# Reshaping a helical minibinder against PaaD

A methionine set in a loop, with a proline close by on either side, is the most distinctive residue of this site on PaaD, a phenylacetic acid degradation protein from Actinomycetes. Around it lie a glycine-rich loop, short strands and several arginines.

The target sequence, which may be one domain of the protein, is: MGGGVPGGQARRRGRLRRTGHGPELARSPGVSGVDAASRTLGITVESVGPGRARLRMRVTADMVNGHGLAHGGYVFLLADAAFDRACNCGGPLTLAQSAQVTFVRPVMPGDELVAEATERVRYGRHGVYDVTVSRPSGQIVAEFRGQSITLPRTSCTS

The starting design, a minibinder of 89 residues, is: SEEEEAEEEVDELIEEAKKIFKKARKKAKKRAKTKEGLEVIDEFGEFFDDLVSNFDKRVEGMNAKQMKKAMKEFRLIFKYFMKAFRNFV

Predicted starting complex, target first:
């Protein structure tokens, strides 16, 4: 049982940009390129760190359904964006494998939404993340759970 | 100044929206026959307060052109708010 290979930190020590940050966390270097969907929807990142992310989105008039409410797909996309940031902070490429959402309150155009993602557990190449979408008052509008899978590295060491 | 004129237009737009919703809310309350119906109307009152508060905060510090764009968006938001209100009340 002795001196086995340490996990975690030792695996990842080769790359820069892993230092801490001031009041707001810097974006993870492991996040794939510019997310055009997030930019188009006005999704902004308040903070991101390993296994966690906090994002904001203002609901615009372009996001409404035929009944005058925000289309649930936009709320889902905001939660999914937070999930993606949380699982891709500082590691190899990680993809959504499945996700579930419950919409618990209607969302109106003009609302400000906050999505807060938290890693619940990692095991092997899998992860489970919860995302709560709320108004700044703390009123919850949706709960989301995502299951992630990390792709094997194609190895840049041979 | 252009900024002062735009700020006045923002205030007038908010007052107009308040008057329209107040009238619609009063009419809906007169028709409501159940406690649940009254609760829905009150919930829309809270949504409206948030809509106005969010707009007011958003326009702080904007120049005249930015305020005009924000007012155009607010009119669309209010239109959809009223549509939702009529659908649920």
């Amino acid at each position: 049982m002795g001196g086995g290979v340490p996990g975690g930190q030792a695996r990842r020590r080769g790359r820069l940009r892993r230092t801490g940050h001031g009041p707001e966390l810097a974006r993870s270097p492991g996040v794939s390129g510019v997310d055009a969907a997030s930019r188009t929807l006005g999704i902004t990142v308040e903070s991101v760190g390993p296994g966690r992310a906090r994002l904001r989105m203002r609901v615009t008039a372009d996001m409404v359904n035929g009944h005058g409410l925000a289309h649930g797909g936009y709320v889902f996309l905001l939660a999914d964006a937070a999930f993606d940031r949380a699982c891709n902070c500082g590691g190899p490429l990680t993809l959504a494998q499945s996700a579930q959402v419950t919409f618990v309150r209607p969302v109106m155009p003009g609302d400000e939404l906050v999505a807060e993602a938290t890693e619940r557990v990692r095991y092997g190449r899998h992860g489970v993340y919860d995302v709560t979408v709320s108004r700044p008052s703390g009123q919850i509008v949706a709960e989301f759970r995502g299951q992630s899978i990390t792709l094997p590295r194609t190895s840049c060491t041979s | 100044s252009e900024e002062e004129e735009a700020e006045e237009e923002v205030d007038e737009l908010i007052e107009e929206a308040k008057k329209i919703f107040k009238k619609a809310r009063k009419k809906a309350k007169k028709r409501a026959k159940t406690k649940e119906g009254l609760e829905v109307i009150d919930e829309f009152g809270e949504f409206f307060d948030d809509l106005v508060s969010n707009f007011d905060k958003r326009v702080e510090g904007m120049n005249a052109k930015q305020m005009k764009k924000a007012m155009k968006e607010f009119r669309l938001i209010f239109k959809y708010f009223m549509k939702a209100f009529r659908n649920f009340v």

Every structure described here, and every gain, loss or tie, is computed rather than measured.

At the outset, the binder meets the target through helices 2 and 3. Binder F47, I77 and F81 cover the target stretch from P106 to G110, which includes the methionine, M108. Helix 3 also runs along the target from A61 to L69, and its E73 forms a salt bridge with target R58. Each step applies one or more swaps to the best design so far.

## Step 1: F44W, F47M, D49E and V52I

With F44W, F47M, D49E and V52I, all in helix 2, the design ranks about the same as the start. W44 rests against target M108, which F44 only grazes, while M47 loses M108 and keeps target P106 and R135. Positions 49 and 52 make no lasting contact. Binder E43, E46 and Y80 gain contacts with target R105, Q139 and P109, respectively, but binder N87 loses its hydrogen bond to the backbone of target H67. Gains and losses may cancel, and the starting design stays.

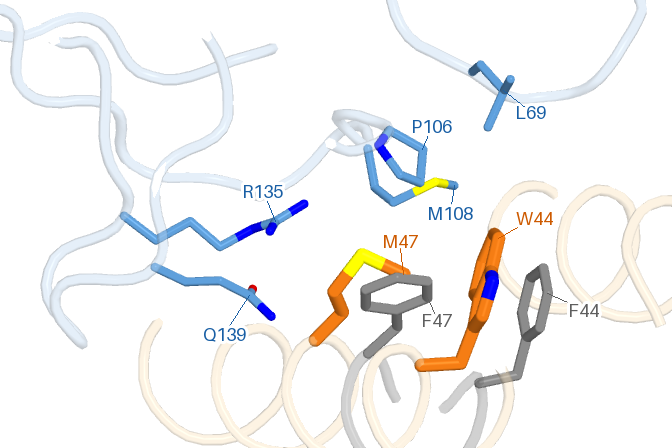
F47M and F44W near target P106, M108 and R135, with old side chains in gray, new ones in orange and target residues in blue. Only one of the repeated predictions is pictured each time, with dashes for its possible hydrogen bonds; the description keeps to bonds found in a majority of the models.

## Step 2: L51F

L51F, in helix 2, ranks worse and is set aside. The leucine has no stable contact with the target, and the variant cannot be placed on it reliably, so the contacts do not explain the loss.

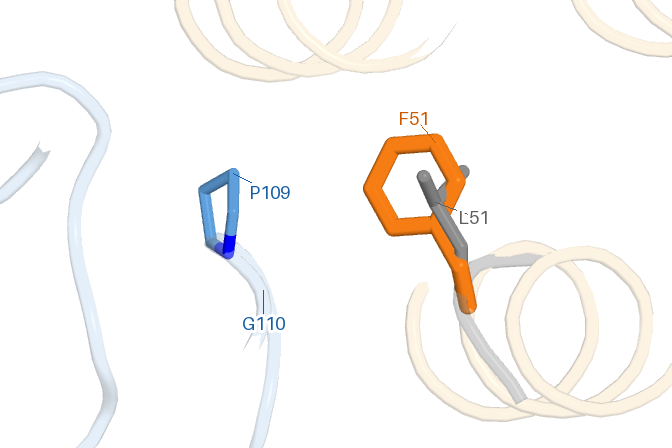
L51F beside target P109 and G110.

## Step 3: I77N

Swapping I77N into helix 3 leaves the ranking about level. The asparagine keeps the isoleucine's contact with target P109 and gives up G110. That a polar residue does about as well suggests that isoleucine draws little benefit from its hydrophobic surface here. The swap is not kept.

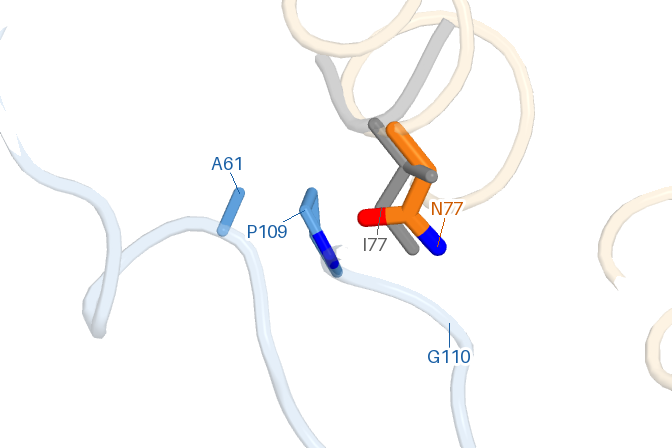
I77N with target A61, P109 and G110.

## Step 4: I77L

I77L ranks better and becomes the best design so far. Leucine retains target P109 and G110 and also reaches A61, linking two stretches of the target. It matches isoleucine in size but branches farther from the backbone, so the gain probably comes from shape.

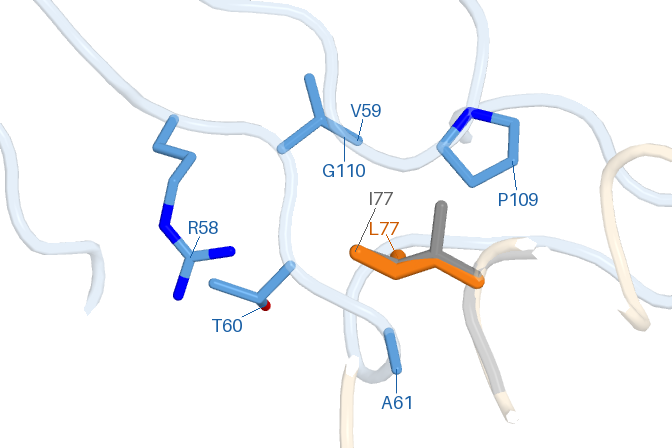
I77L among target T60, A61, P109 and G110.

## Step 5: D50G, N54D, E60R and N87D

Together, D50G, N54D, E60R and N87D rank far worse and are discarded. Beforehand, binder N54 and N87 hydrogen-bond to the target backbone at G110 and H67, while binder D50 and E60 only brush target R135 and R11. The variant has no dependable placement. Aspartate cannot donate hydrogen bonds as asparagine does, and glycine may loosen helix 2, but neither cause is isolated.

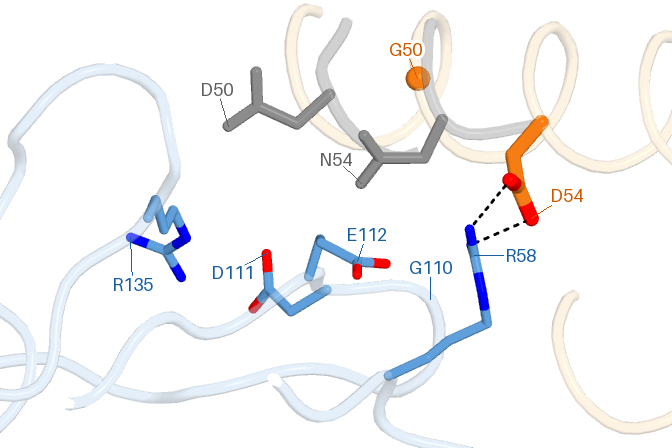
N54D and D50G near target G110, E112 and R135.

## Step 6: E7Q, D50S, F81H and K83H

The design carrying E7Q, D50S, F81H and K83H also ranks far worse and is dropped. Its position on the target is uncertain. Binder E7 and D50 have little or no contact to lose, so suspicion falls on helix 3, where F81 lies against target M108 and K83 hydrogen-bonds to the backbone of target G66. Histidine, more polar than phenylalanine and shorter than lysine, may fill neither role.

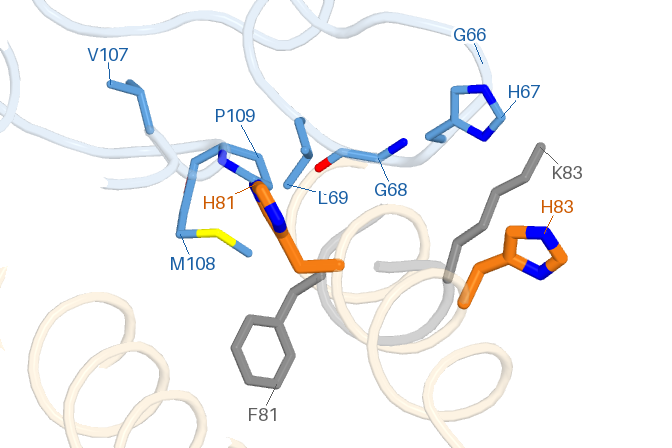
K83H and F81H with target G66, H67 and M108.

## Step 7: E73S

E73S alone makes the design rank far worse, and E73 stays. The glutamate in helix 3 pairs with target R58, whereas the serine variant finds no convincing placement. Serine is short and uncharged, which suggests that this salt bridge helps hold the binder in position.

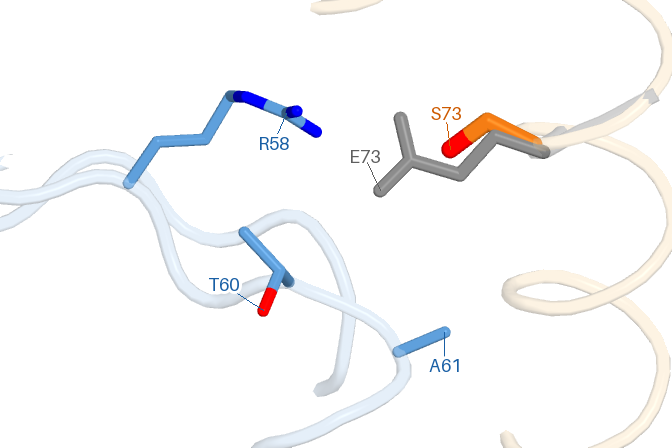
E73S near target R58, T60 and A61.

## Step 8: E73D

E73D ranks worse and is not adopted. Aspartate still forms the salt bridge with target R58, and the penalty is smaller than for serine. Charge therefore seems to be only part of the requirement, with glutamate's extra methylene probably allowing a better geometry.

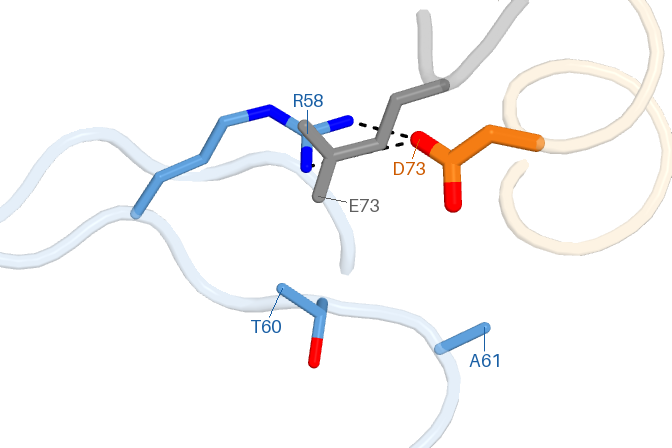
E73D near target R58, T60 and A61.

## Step 9: F81W

With F81W the design ranks worse, so phenylalanine remains. Tryptophan still meets target M108, but the binder shifts, bringing its E43, L77 and A84 into contact with target R105, T60 and L69, respectively. The larger ring may force a poorer overall fit that these additions cannot repay.

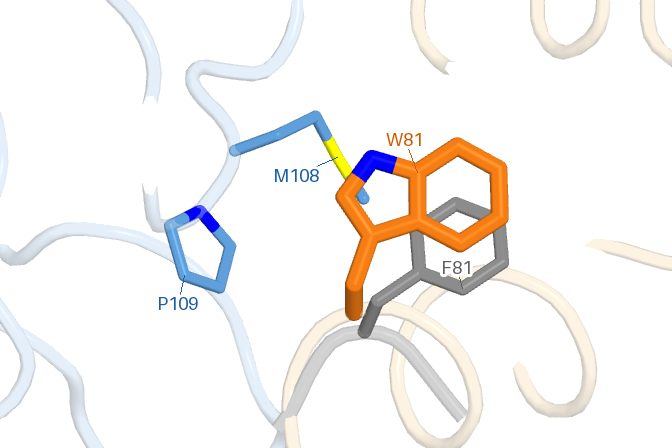
F81W beside target M108 and P109.

## Step 10: F44T, E46L, V59L and L77F

The combination of F44T, E46L, V59L and L77F ranks far worse and is rejected. In the best design so far, F44 touches target M108 and L77 fits among target A61, P109 and G110, while binder E46 and V59 make little or no contact. No reliable complex emerges for the variant. Threonine may uncover the methionine and phenylalanine may crowd the leucine's niche, though these effects cannot be separated.

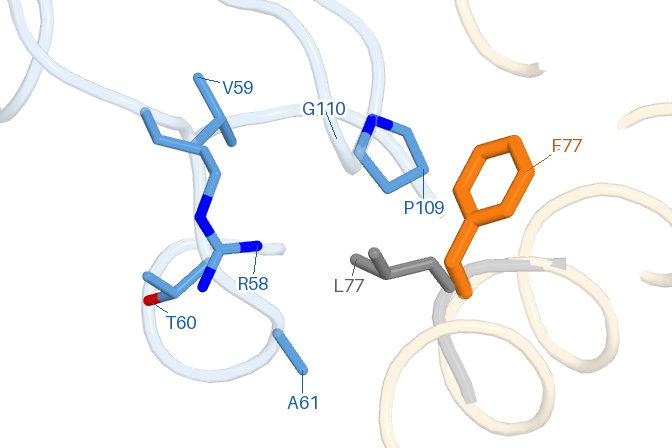
L77F among target A61, P109 and G110.

## Step 11: E7D, E12K, L51F and Q66K

E7D, E12K, L51F and Q66K together rank better, and all are carried forward. F51 settles against target P109, where leucine only skims P109 and G110, and binder L77 adds target T60. Positions 7 and 12 in helix 1 and 66 in helix 3 have no persistent contact before or after.

Aromatic rings often stack well on proline, yet L51F alone ranks worse in step 2. Any benefit may depend on L77, now present, or on the accompanying swaps, so F51 cannot take the credit by itself.

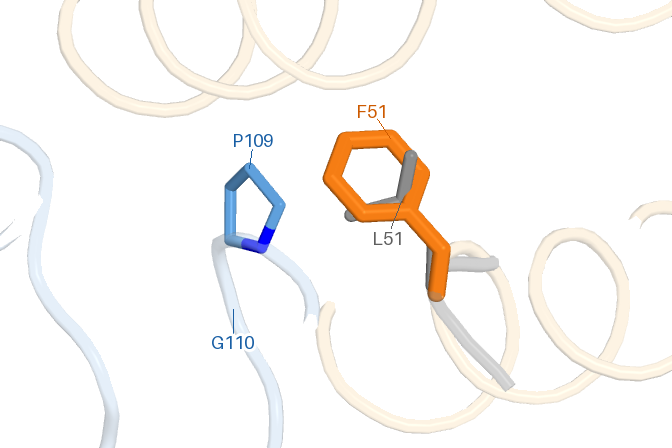
L51F with target P109 and G110.

## Step 12: F74Q

F74Q, in helix 3, ranks better and joins the best design so far. Neither side chain holds a contact with the target, but the binder moves. Its E73 gains a hydrogen bond to the backbone of target A61, and its L77 lets go of target T60. The benefit appears indirect, perhaps arising from a change in how helix 3 sits.

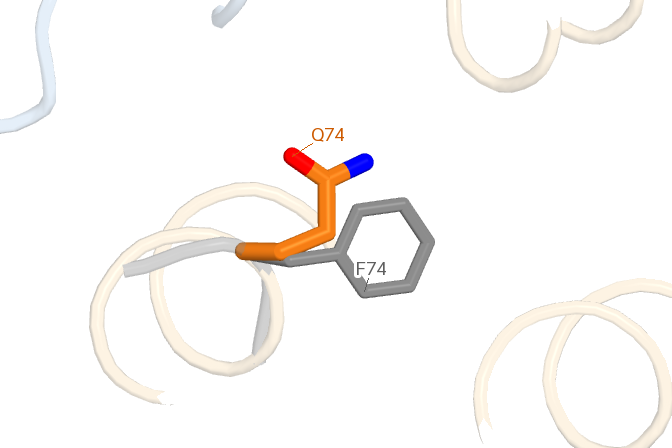
F74Q, with no target residue near enough to be drawn.

## Step 13: E4Q, D7Y, R58D and E60Q

After E4Q, D7Y, R58D and E60Q, the design ranks far worse, and none is kept. In the best design so far, binder D7 now touches target R12 and forms a salt bridge with target R15, which also meets E60 in the binder's loop. Y7 and Q60 lose these contacts, and position 4 has none either way.

R58D replaces the close approach of binder R58 to target R58, a like charge, with a salt bridge. However, the binder shifts, its E73 loses the bridge to that same arginine, and its N54 parts from target E112. A locally attractive charge pair apparently cannot offset the wider losses.

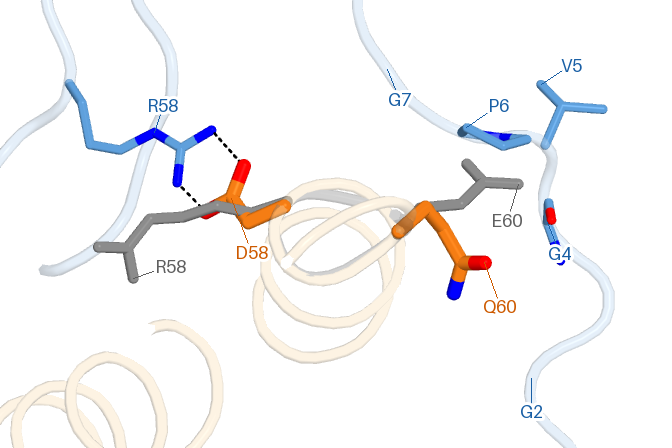
E60Q and R58D with target R58 and N-terminal target residues including V5 and P6.

## Step 14: D11P, E60D, Y80D and F81S

The variant with D11P, E60D, Y80D and F81S ranks far worse and is abandoned. It cannot be positioned with confidence. The swaps remove the rings that cover target V64 and P109 (binder Y80) and target M108 (binder F81), a plausible cause of the drop. Proline may also disrupt helix 1, and the shorter D60 may fail to reach target R15.

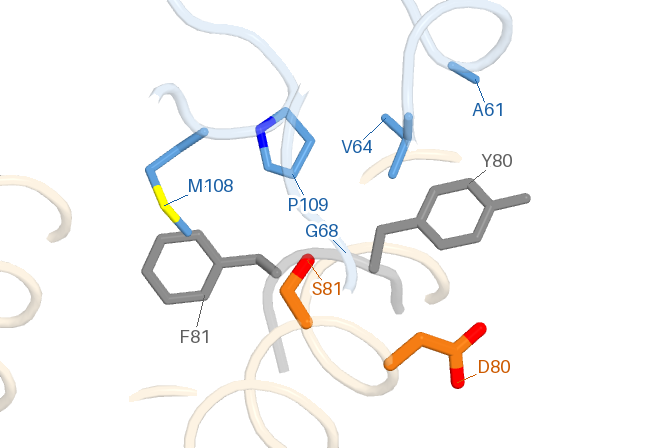
F81S and Y80D near target V64, M108 and P109.

## Step 15: F47L

F47L ranks about the same, and F47 is retained. Leucine keeps target M108 but loses P106 and R135 as the binder shifts. The ring's broader reach thus seems dispensable, in keeping with the level result when methionine occupies this position in step 1.

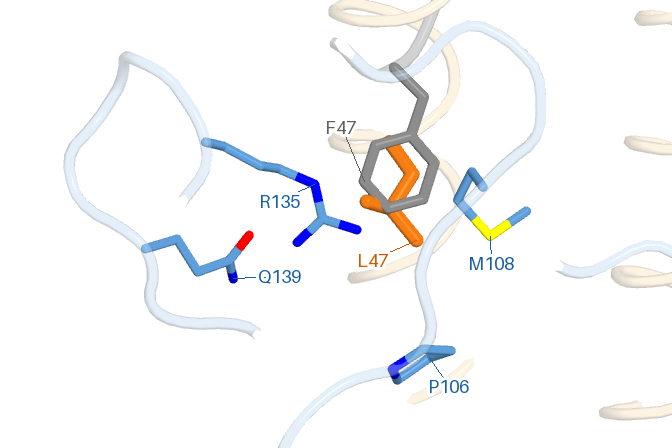
F47L with target P106, M108, R135 and Q139.

## Step 16: V40I

The ranking is essentially unchanged by V40I, which is not carried forward. Although the binder's placement moves, neither residue at this helix 2 position engages the target, and the extra carbon appears to be tolerated.

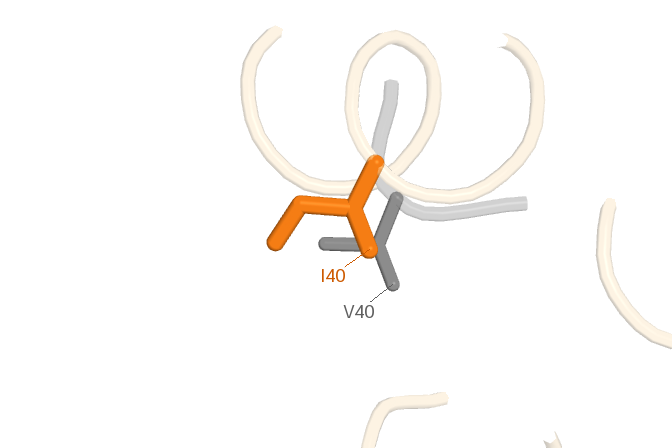
V40I, with no target residue within drawing range.

## Step 17: R86K

R86K ranks on a par with the best design so far and is left out. The binder again shifts, but this helix 3 position keeps its positive charge and has no regular contact with the target in either form.

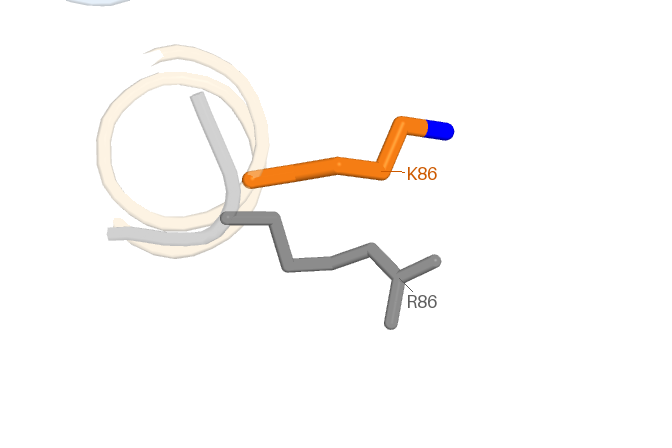
R86K, with no target residue close enough to show.

## Step 18: R58P, E73W, L76F and L77I

With R58P, E73W, L76F and L77I, the design ranks far worse, and the swaps are discarded. No trustworthy placement is found. Tryptophan cannot reproduce the salt bridge from binder E73 to target R58, both leucines that meet target A61 change shape, and proline may distort helix 2. Steps 4, 7 and 8 make positions 73 and 77 likely contributors.

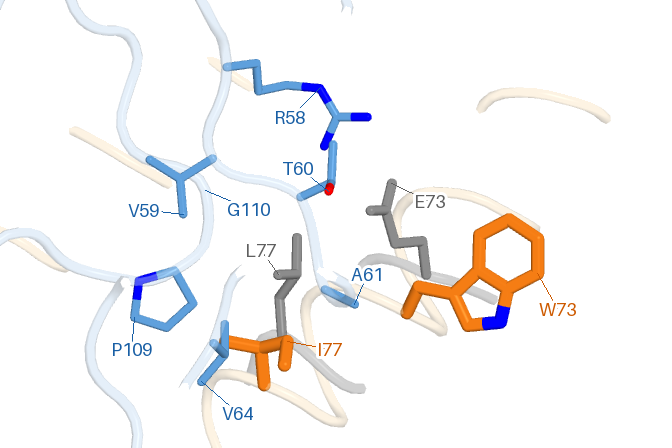
L77I and E73W among target R58, A61, P109 and G110.

## The final design and what the target wants

The best design overall is the one from step 12, which carries E7D, E12K, L51F, Q66K, F74Q and I77L. It ranks far better than the start, and its interface is predicted with confidence.

Its sequence is: SEEEEADEEVDKLIEEAKKIFKKARKKAKKRAKTKEGLEVIDEFGEFFDDFVSNFDKRVEGMNAKKMKKAMKEQRLLFKYFMKAFRNFV

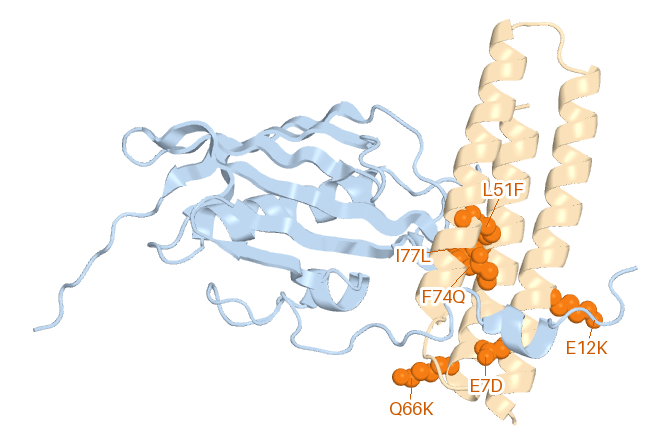
The whole final complex, with the target in pale blue, the binder in pale orange and side chains that differ from the start as orange spheres.

The predictions favor a nonpolar cover over target M108 and P109, supplied by binder F44, F47, F51, Y80 and F81. Position 47 also accepts leucine, position 81 prefers phenylalanine to tryptophan, and F51 is supported only in combination with other swaps. The clearest preferences at the interface are for leucine at binder position 77, spanning target A61 and P109, and glutamate at 73, with the charge and length to suit target R58. Glutamine is favored over phenylalanine at 74, despite making no direct contact.

Around this core, the modelled interface uses binder N54, K83 and N87 for hydrogen bonds to the target backbone, binder L76 and F88 to cover target A61 and L69, and the acidic binder residues D7, D56 and E60 to meet target R15, although none is tested alone. The predictions disfavor shortening or neutralizing binder E73 and enlarging F81. With less certainty about the individual causes, they also disfavor combinations that put polar residues in the aromatic cover, a bulky ring at 77, or proline or glycine within the helices.